# Designing a nanobody against a molybdopterin synthase subunit

The target is the molybdopterin synthase sulfur carrier subunit from Acidobacteriota: MRVQVLFFGVLRDLVGRASETLELDEDATVADVLEHYQSRIPKIREMLPSLALSVNQHYSGPGAVLGNGDEVALLPPVSGGACR

The starting nanobody, numbered sequentially along its chain: QVKLEESGGGLVQAGGSLRLSCAASGRTFGIAKTGWFRQTPGKERELVAAIYLGLDFTHYADSVKGRFTISRDNAKSTVYLQMNSLKPEDTAVYYCAARLPGSIDKYWGPGTQVTVSS

The two are predicted to dock like this:
Amino acid sequence: MRVQVLFFGVLRDLVGRASETLELDEDATVADVLEHYQSRIPKIREMLPSLALSVNQHYSGPGAVLGNGDEVALLPPVSGGACR
Amino acid sequence: QVKLEESGGGLVQAGGSLRLSCAASGRTFGIAKTGWFRQTPGKERELVAAIYLGLDFTHYADSVKGRFTISRDNAKSTVYLQMNSLKPEDTAVYYCAARLPGSIDKYWGPGTQVTVSS
């Protein structure tokens, strides 16, 4: 299956683009997306615990099951931190 | 170049436990994900549990959450599935599979039979 991955903030700089299509096997979850990018760009591994994850504009965890055409966003924490 | 062999299957009474082992040999460095799948006759193979070796993350099918635990022993290149509180519907051939980084292709073991009697 194929999913669209969206990159924000520092991730966009590290990957070099705002989005890309990623091909995954049929049993993939968001964790498969994370594994792909941490393997490709080792610096991303250090950021993984602090990333927020979304699937189709809904916050999700690494265990969320993906379907063909899903949109996965990788959201680093906002500098200066507070949403209040 | 990765060879997988399952062991630990067998016959067990309902409510009992088994531990399956998936031993990897060959070029095992860099395995990204190891998963356990099961298949009953006439049905498609289903994912039971997976471990993401670089993420320290585990995933379970809803049908086995709280009963099965996947773990690893890196020194032995072995992934385990501890199956507790077994039910007759857990009866299946259990397969392990491994995936290398950057590939969607899996290496499969030959499978091990688990039979849970009532």

All structures here are computer models, and their binding effects are predicted, not measured.

1. Problem: What does swapping the binder's phenylalanine 57 to tryptophan do in CDR2? Solution: It is predicted to diminish binding, so the starting design remains the incumbent. Both rings lie against the target's Ala31, Pro62 and Gly63. The larger one finds no new partner and may fit this shallow patch less comfortably.

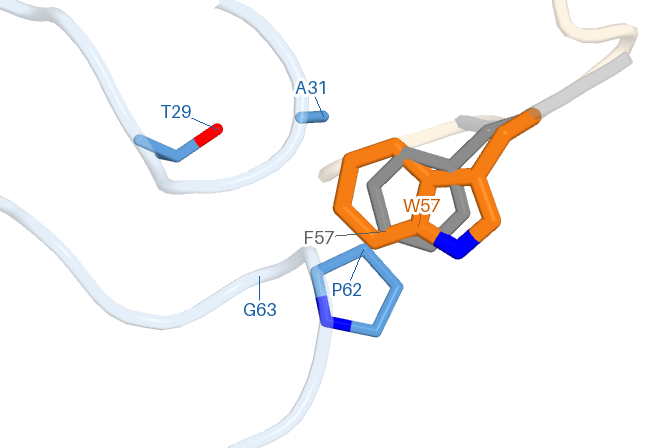
Phenylalanine 57 (old side chain, gray) to tryptophan (new, orange), with target Thr29, Ala31, Pro62 and Gly63 in blue. Each close-up shows one of several predicted models, with close polar atoms joined by dashes; a bond that most other predictions lack is treated as absent in the text.

2. Problem: How does proline 101 to lysine fare in CDR3? Solution: It gives a predicted gain and joins the incumbent. Proline only grazes the target's Ser39, while lysine brushes Glu35 too. Positive charge may suit this acidic neighborhood, though such faint contacts explain little.

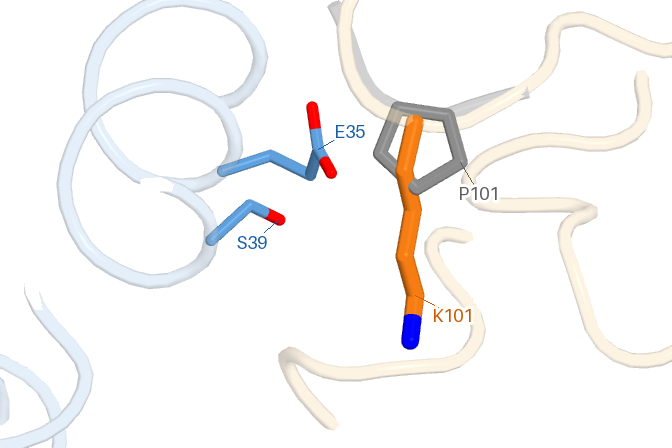
Proline 101 to lysine, near target Glu35 and Ser39.

3. Problem: What about glycine 54 to asparagine in CDR2? Solution: Predicted binding is about the same, and glycine stays. The hydrogen bond to the target's Gln38 comes from the backbone, so either residue can supply it.

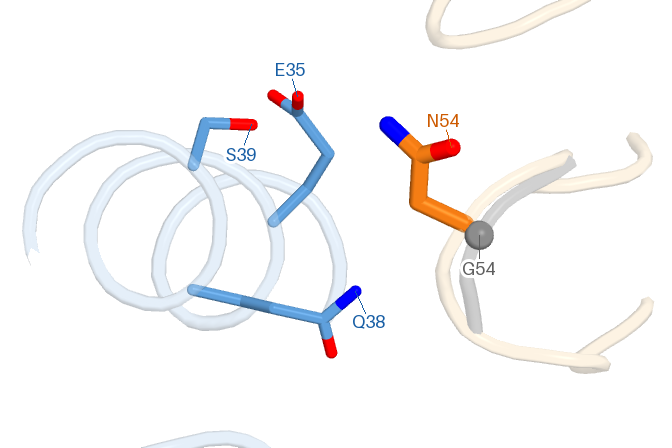
Glycine 54 to asparagine, near target Glu35, Gln38 and Ser39.

4. Problem: What follows from lysine 33 to histidine in CDR1, with leucine 55 to histidine in CDR2? Solution: A large predicted loss leaves the incumbent in place. Lys33 forms a salt bridge with the target's Asp32, and Leu55 nestles against helix residues Ala31, Leu34, Glu35 and Gln38. The variant has no reliable modelled placement. Histidine is mostly uncharged and more polar than leucine, so either swap could be responsible.

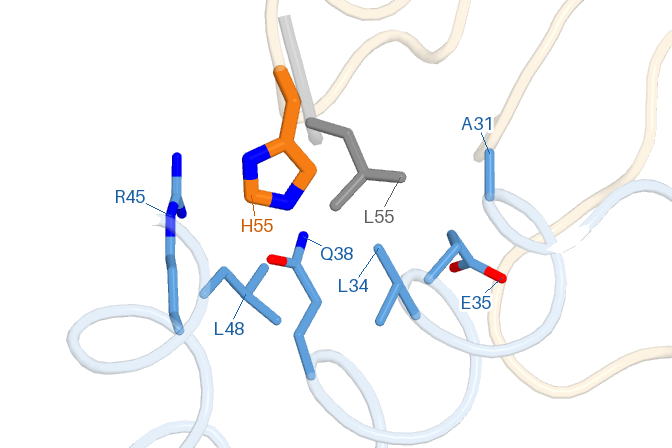
Leucine 55 to histidine, overlaid on the earlier pose near target Ala31, Leu34, Glu35 and Gln38.

5. Problem: Does leucine 55 to isoleucine make a difference? Solution: Predicted binding hardly moves, so leucine stays. Isoleucine keeps the same target partners and adds Leu48. The binder's Tyr52 now meets Glu35, but Gly54 loses its bond to Gln38, suggesting an even trade.

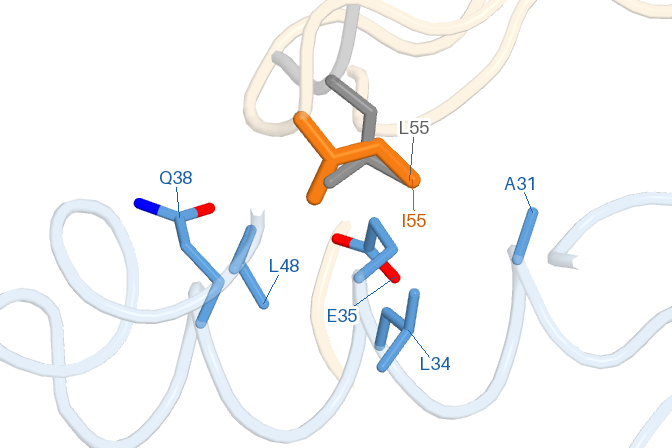
Leucine 55 to isoleucine, among target Ala31, Leu34, Glu35, Gln38 and Leu48.

6. Problem: What happens in CDR3 with glycine 102 to isoleucine and serine 103 to arginine? Solution: The pair is predicted to boost binding, and both are carried forward. Neither old residue holds a steady contact, nor does Arg103. Ile102, however, rests against the target's His36, Ser39 and Arg40, and the binder's Lys101 settles onto Ser39. Covering more helix plausibly helps, though the swaps' contributions cannot be separated.

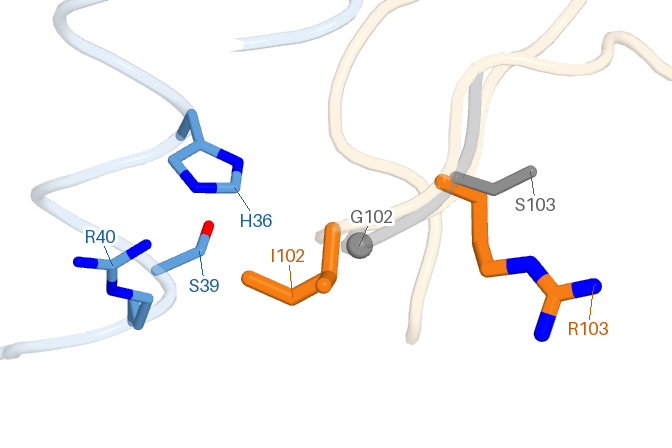
Glycine 102 to isoleucine and serine 103 to arginine, with target His36, Ser39 and Arg40.

7. Problem: How does leucine 55 to asparagine compare? Solution: This variant is predicted to bind far more weakly and is dropped. The incumbent's leucine touches target Ala31 and Glu35, whereas the asparagine design finds no dependable position. The side chains are similar in size, suggesting that this spot needs leucine's hydrophobic character.

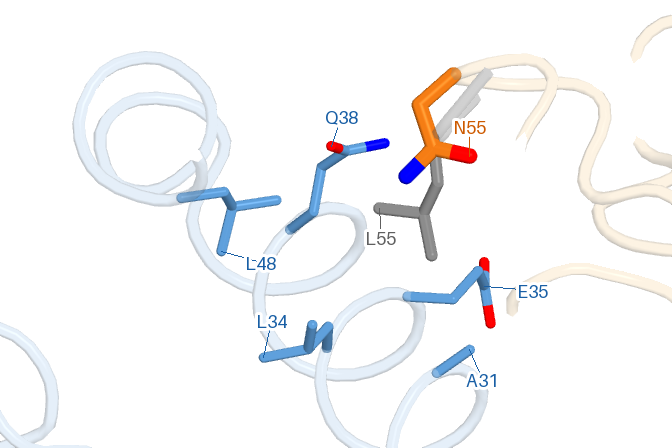
Leucine 55 to asparagine, overlaid on the earlier pose near target Ala31, Leu34 and Glu35.

8. Problem: And glycine 54 to threonine, with leucine 55 to histidine? Solution: The predicted loss is large, and neither is kept. With the variant's placement uncertain, Gly54's bond to target Gln38 and Leu55's helix contacts cannot be traced. A polar residue at 55 is a likely culprit, but branched threonine could also strain the loop.

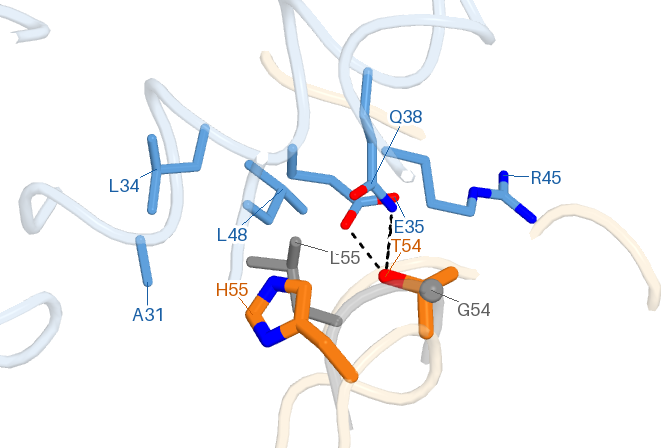
Glycine 54 to threonine and leucine 55 to histidine, near target Ala31, Leu34, Glu35 and Gln38.

9. Problem: What comes of arginine 99 to lysine and isoleucine 104 to proline in CDR3? Solution: They are predicted to diminish binding sharply, so the incumbent stands. Arg99 bridges target Asp32 and Glu35, but lysine merely skims Asp25. Proline gives up Ile104's hold on target Glu23 and Leu24. Binder residues 33, 54 and 101 also lose contacts. Lysine's shorter reach and proline's rigid backbone could each contribute.

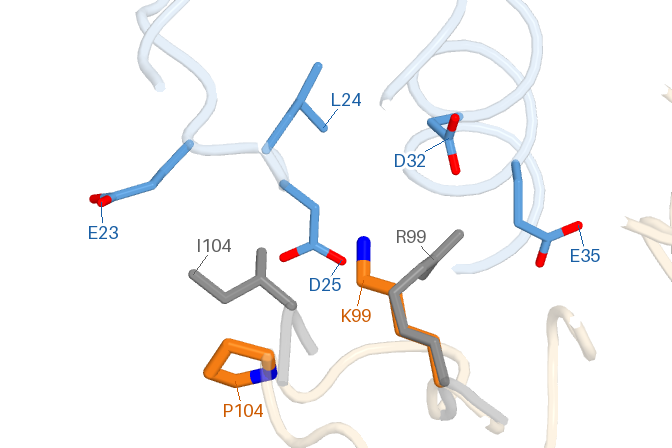
Arginine 99 to lysine and isoleucine 104 to proline, with target Glu23, Leu24, Asp32 and Glu35.

10. Problem: Where do lysine 101 to alanine and lysine 106 to tyrosine, both in CDR3, leave the design? Solution: Predicted binding is level, and both lysines stay. Ala101 only grazes target Ser39. Tyr106 trades salt bridges with target Asp25 and Asp27 for a hydrogen bond and close contact with Asp25. The binder's Lys33 lets go of Asp27, but it and Arg99 gain bridges to Asp25, perhaps compensating.

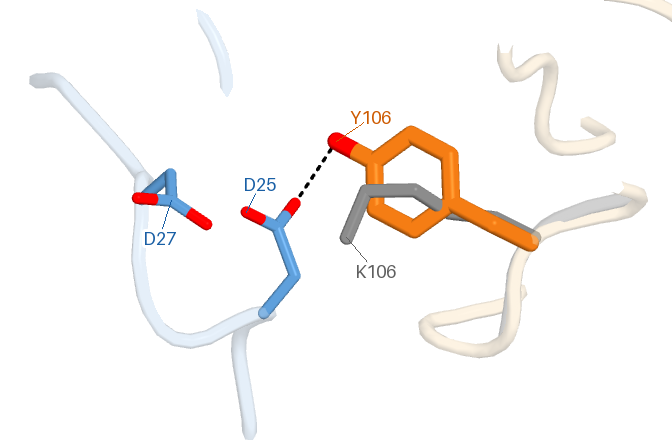
Lysine 106 to tyrosine, beside target Asp25 and Asp27.

11. Problem: What is the effect of tyrosine 52 to asparagine in CDR2, with isoleucine 102 to phenylalanine? Solution: There is no clear predicted change, so neither is adopted. Asn52 keeps tyrosine's contact with target Ala31 and hydrogen bond to Asp32, but loses the bond to Thr29. Phe102 covers the same residues as isoleucine. Binder Lys33 and Leu47 release Asp27, and Lys101 loosens from Ser39, at no apparent net cost.

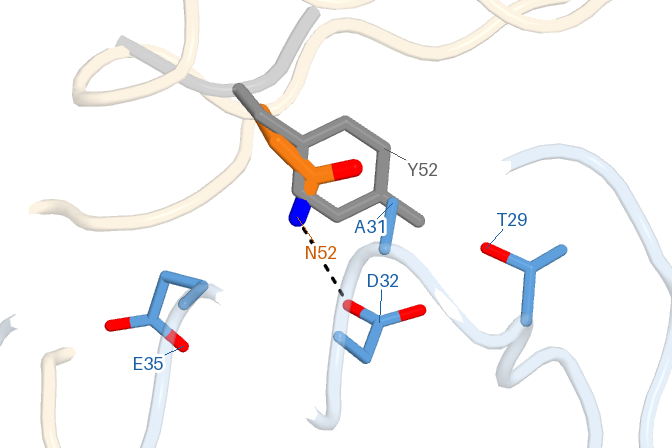
Tyrosine 52 to asparagine, near target Thr29, Ala31 and Asp32.

12. Problem: How about lysine 106 to leucine? Solution: It brings a large predicted loss and is discarded. Leucine cannot reproduce lysine's salt bridges to target Asp25 and Asp27, and no trustworthy pose emerges. Since tyrosine is tolerated in step 10, this acidic loop seems to need a polar partner, though not necessarily a charged one.

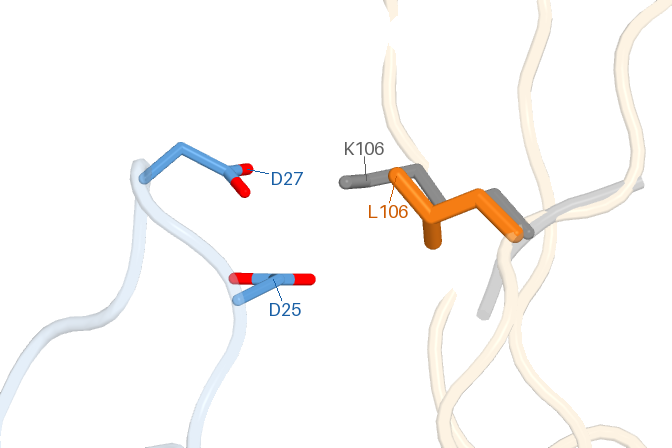
Lysine 106 to leucine, overlaid on the earlier pose beside target Asp25 and Asp27.

13. Problem: What does tyrosine 52 to histidine do? Solution: The design is predicted to bind more weakly, so tyrosine remains. Histidine still touches target Ala31 and Asp32 but makes neither of tyrosine's hydrogen bonds, and the binder's His59 loses Thr29. The Asp32 bond, which asparagine retains in step 11, may be the more valuable one.

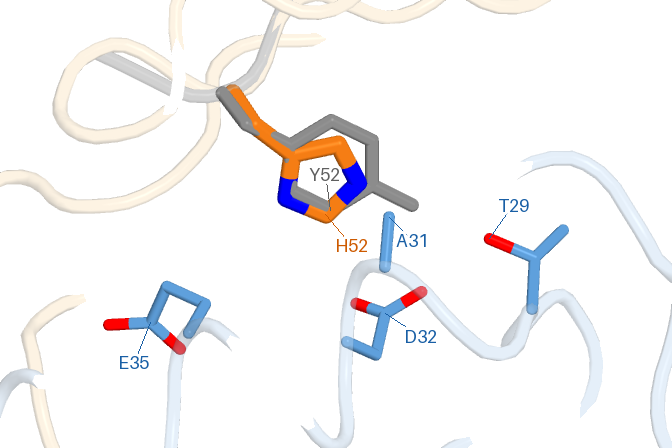
Tyrosine 52 to histidine, near target Thr29, Ala31 and Asp32.

14. Problem: What results from glycine 30 to serine in CDR1 and leucine 100 to glutamate in CDR3? Solution: The result is a predicted gain, and both enter the incumbent. Neither position steadily touches the target, before or after. The binder's Lys106 does sit more closely against Asp25, hinting at a change in loop shape, but the contacts leave the gain largely unexplained.

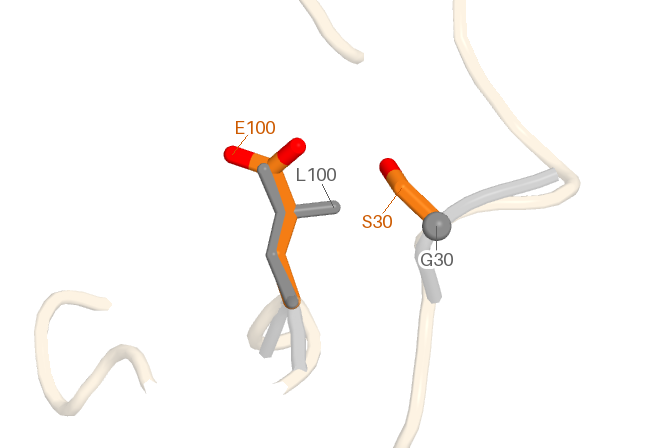
Glycine 30 to serine and leucine 100 to glutamate, with no target residue near enough to draw.

15. Problem: How do lysine 33 to glutamate and leucine 55 to threonine fare? Solution: Together they are predicted to diminish binding greatly and are set aside. The incumbent's Lys33 bridges target Asp25, Asp27 and Asp32, which should repel glutamate. Threonine offers the helix less hydrophobic surface than leucine. The variant cannot be placed reliably, and either swap might be why.

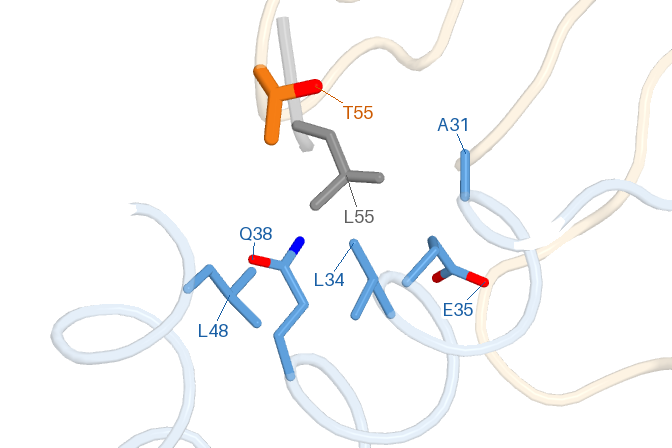
Leucine 55 to threonine, overlaid on the earlier pose near target Ala31, Leu34, Glu35 and Gln38.

16. Problem: What about lysine 33 to tryptophan alone? Solution: The predicted loss is severe, and lysine stays. A bulky neutral ring cannot form salt bridges with the three target aspartates, and the model reaches no convincing arrangement. Every replacement tried here removes the positive charge, which therefore looks important.

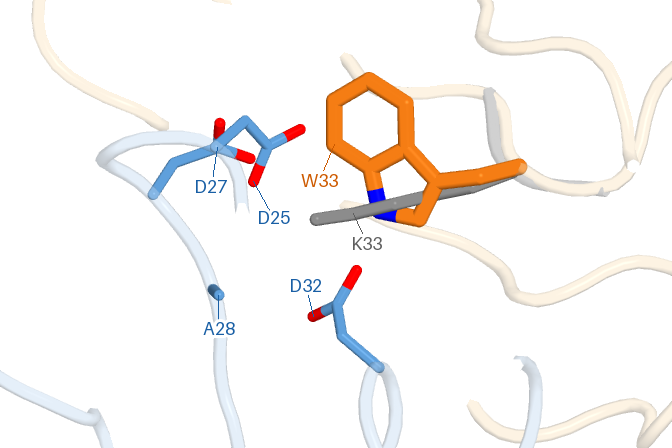
Lysine 33 to tryptophan, overlaid on the earlier pose near target Asp25, Asp27 and Asp32.

17. Problem: What happens with leucine 55 to arginine and isoleucine 102 to leucine? Solution: This design is predicted to bind much more weakly, so the incumbent holds. Arg55 keeps target Gln38 and reaches Leu48 but abandons Ala31, Leu34 and Glu35, while Leu102 loses Arg40. The binder's Ile104 slips from Leu24 toward Asp25, and Leu47 and Lys106 shed contacts. Charge at 55 may unseat the binder, though that swap is not tested alone.

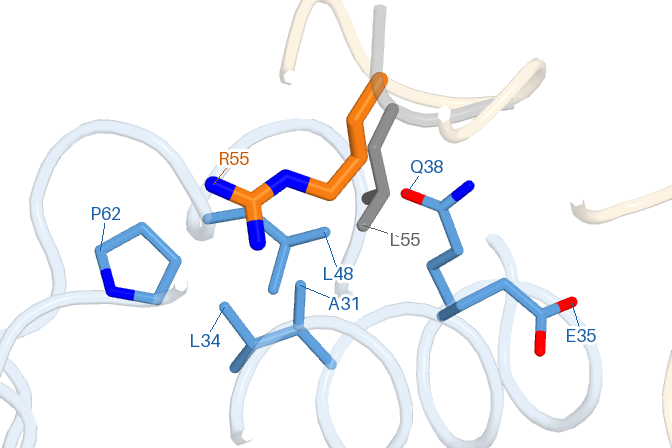
Leucine 55 to arginine, among target Ala31, Leu34, Glu35, Gln38 and Leu48.

The best design comes from step 14 and is predicted to bind far more tightly than the start, with a confidently modelled interface. It carries Ser30, Glu100, Lys101, Ile102 and Arg103.

Final sequence: QVKLEESGGGLVQAGGSLRLSCAASGRTFSIAKTGWFRQTPGKERELVAAIYLGLDFTHYADSVKGRFTISRDNAKSTVYLQMNSLKPEDTAVYYCAAREKIRIDKYWGPGTQVTVSS

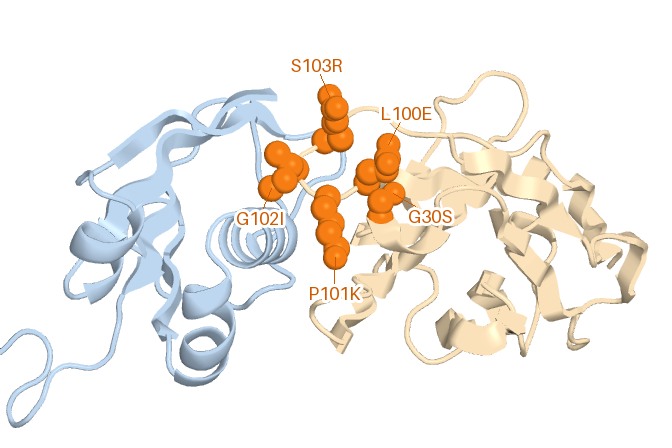
The final complex, with the target pale blue, the binder pale orange and changed side chains as orange spheres.

For this target, the predictions favor positive charge facing Asp25, Asp27, Asp32 and Glu35, supplied by the binder's Lys33, Arg99 and Lys106. Along the target helix, they favor leucine or isoleucine at binder position 55 and a sizeable hydrophobic residue at 102. Position 52 appears to need a hydrogen bond to target Asp32, while Phe57 covers the Pro62 loop and Ile104 meets the Glu23 and Leu24 strand. The models argue against polar or charged residues at 55, removing the charge at 33, leucine at 106, histidine at 52, tryptophan at 57, and combining lysine at 99 with proline at 104.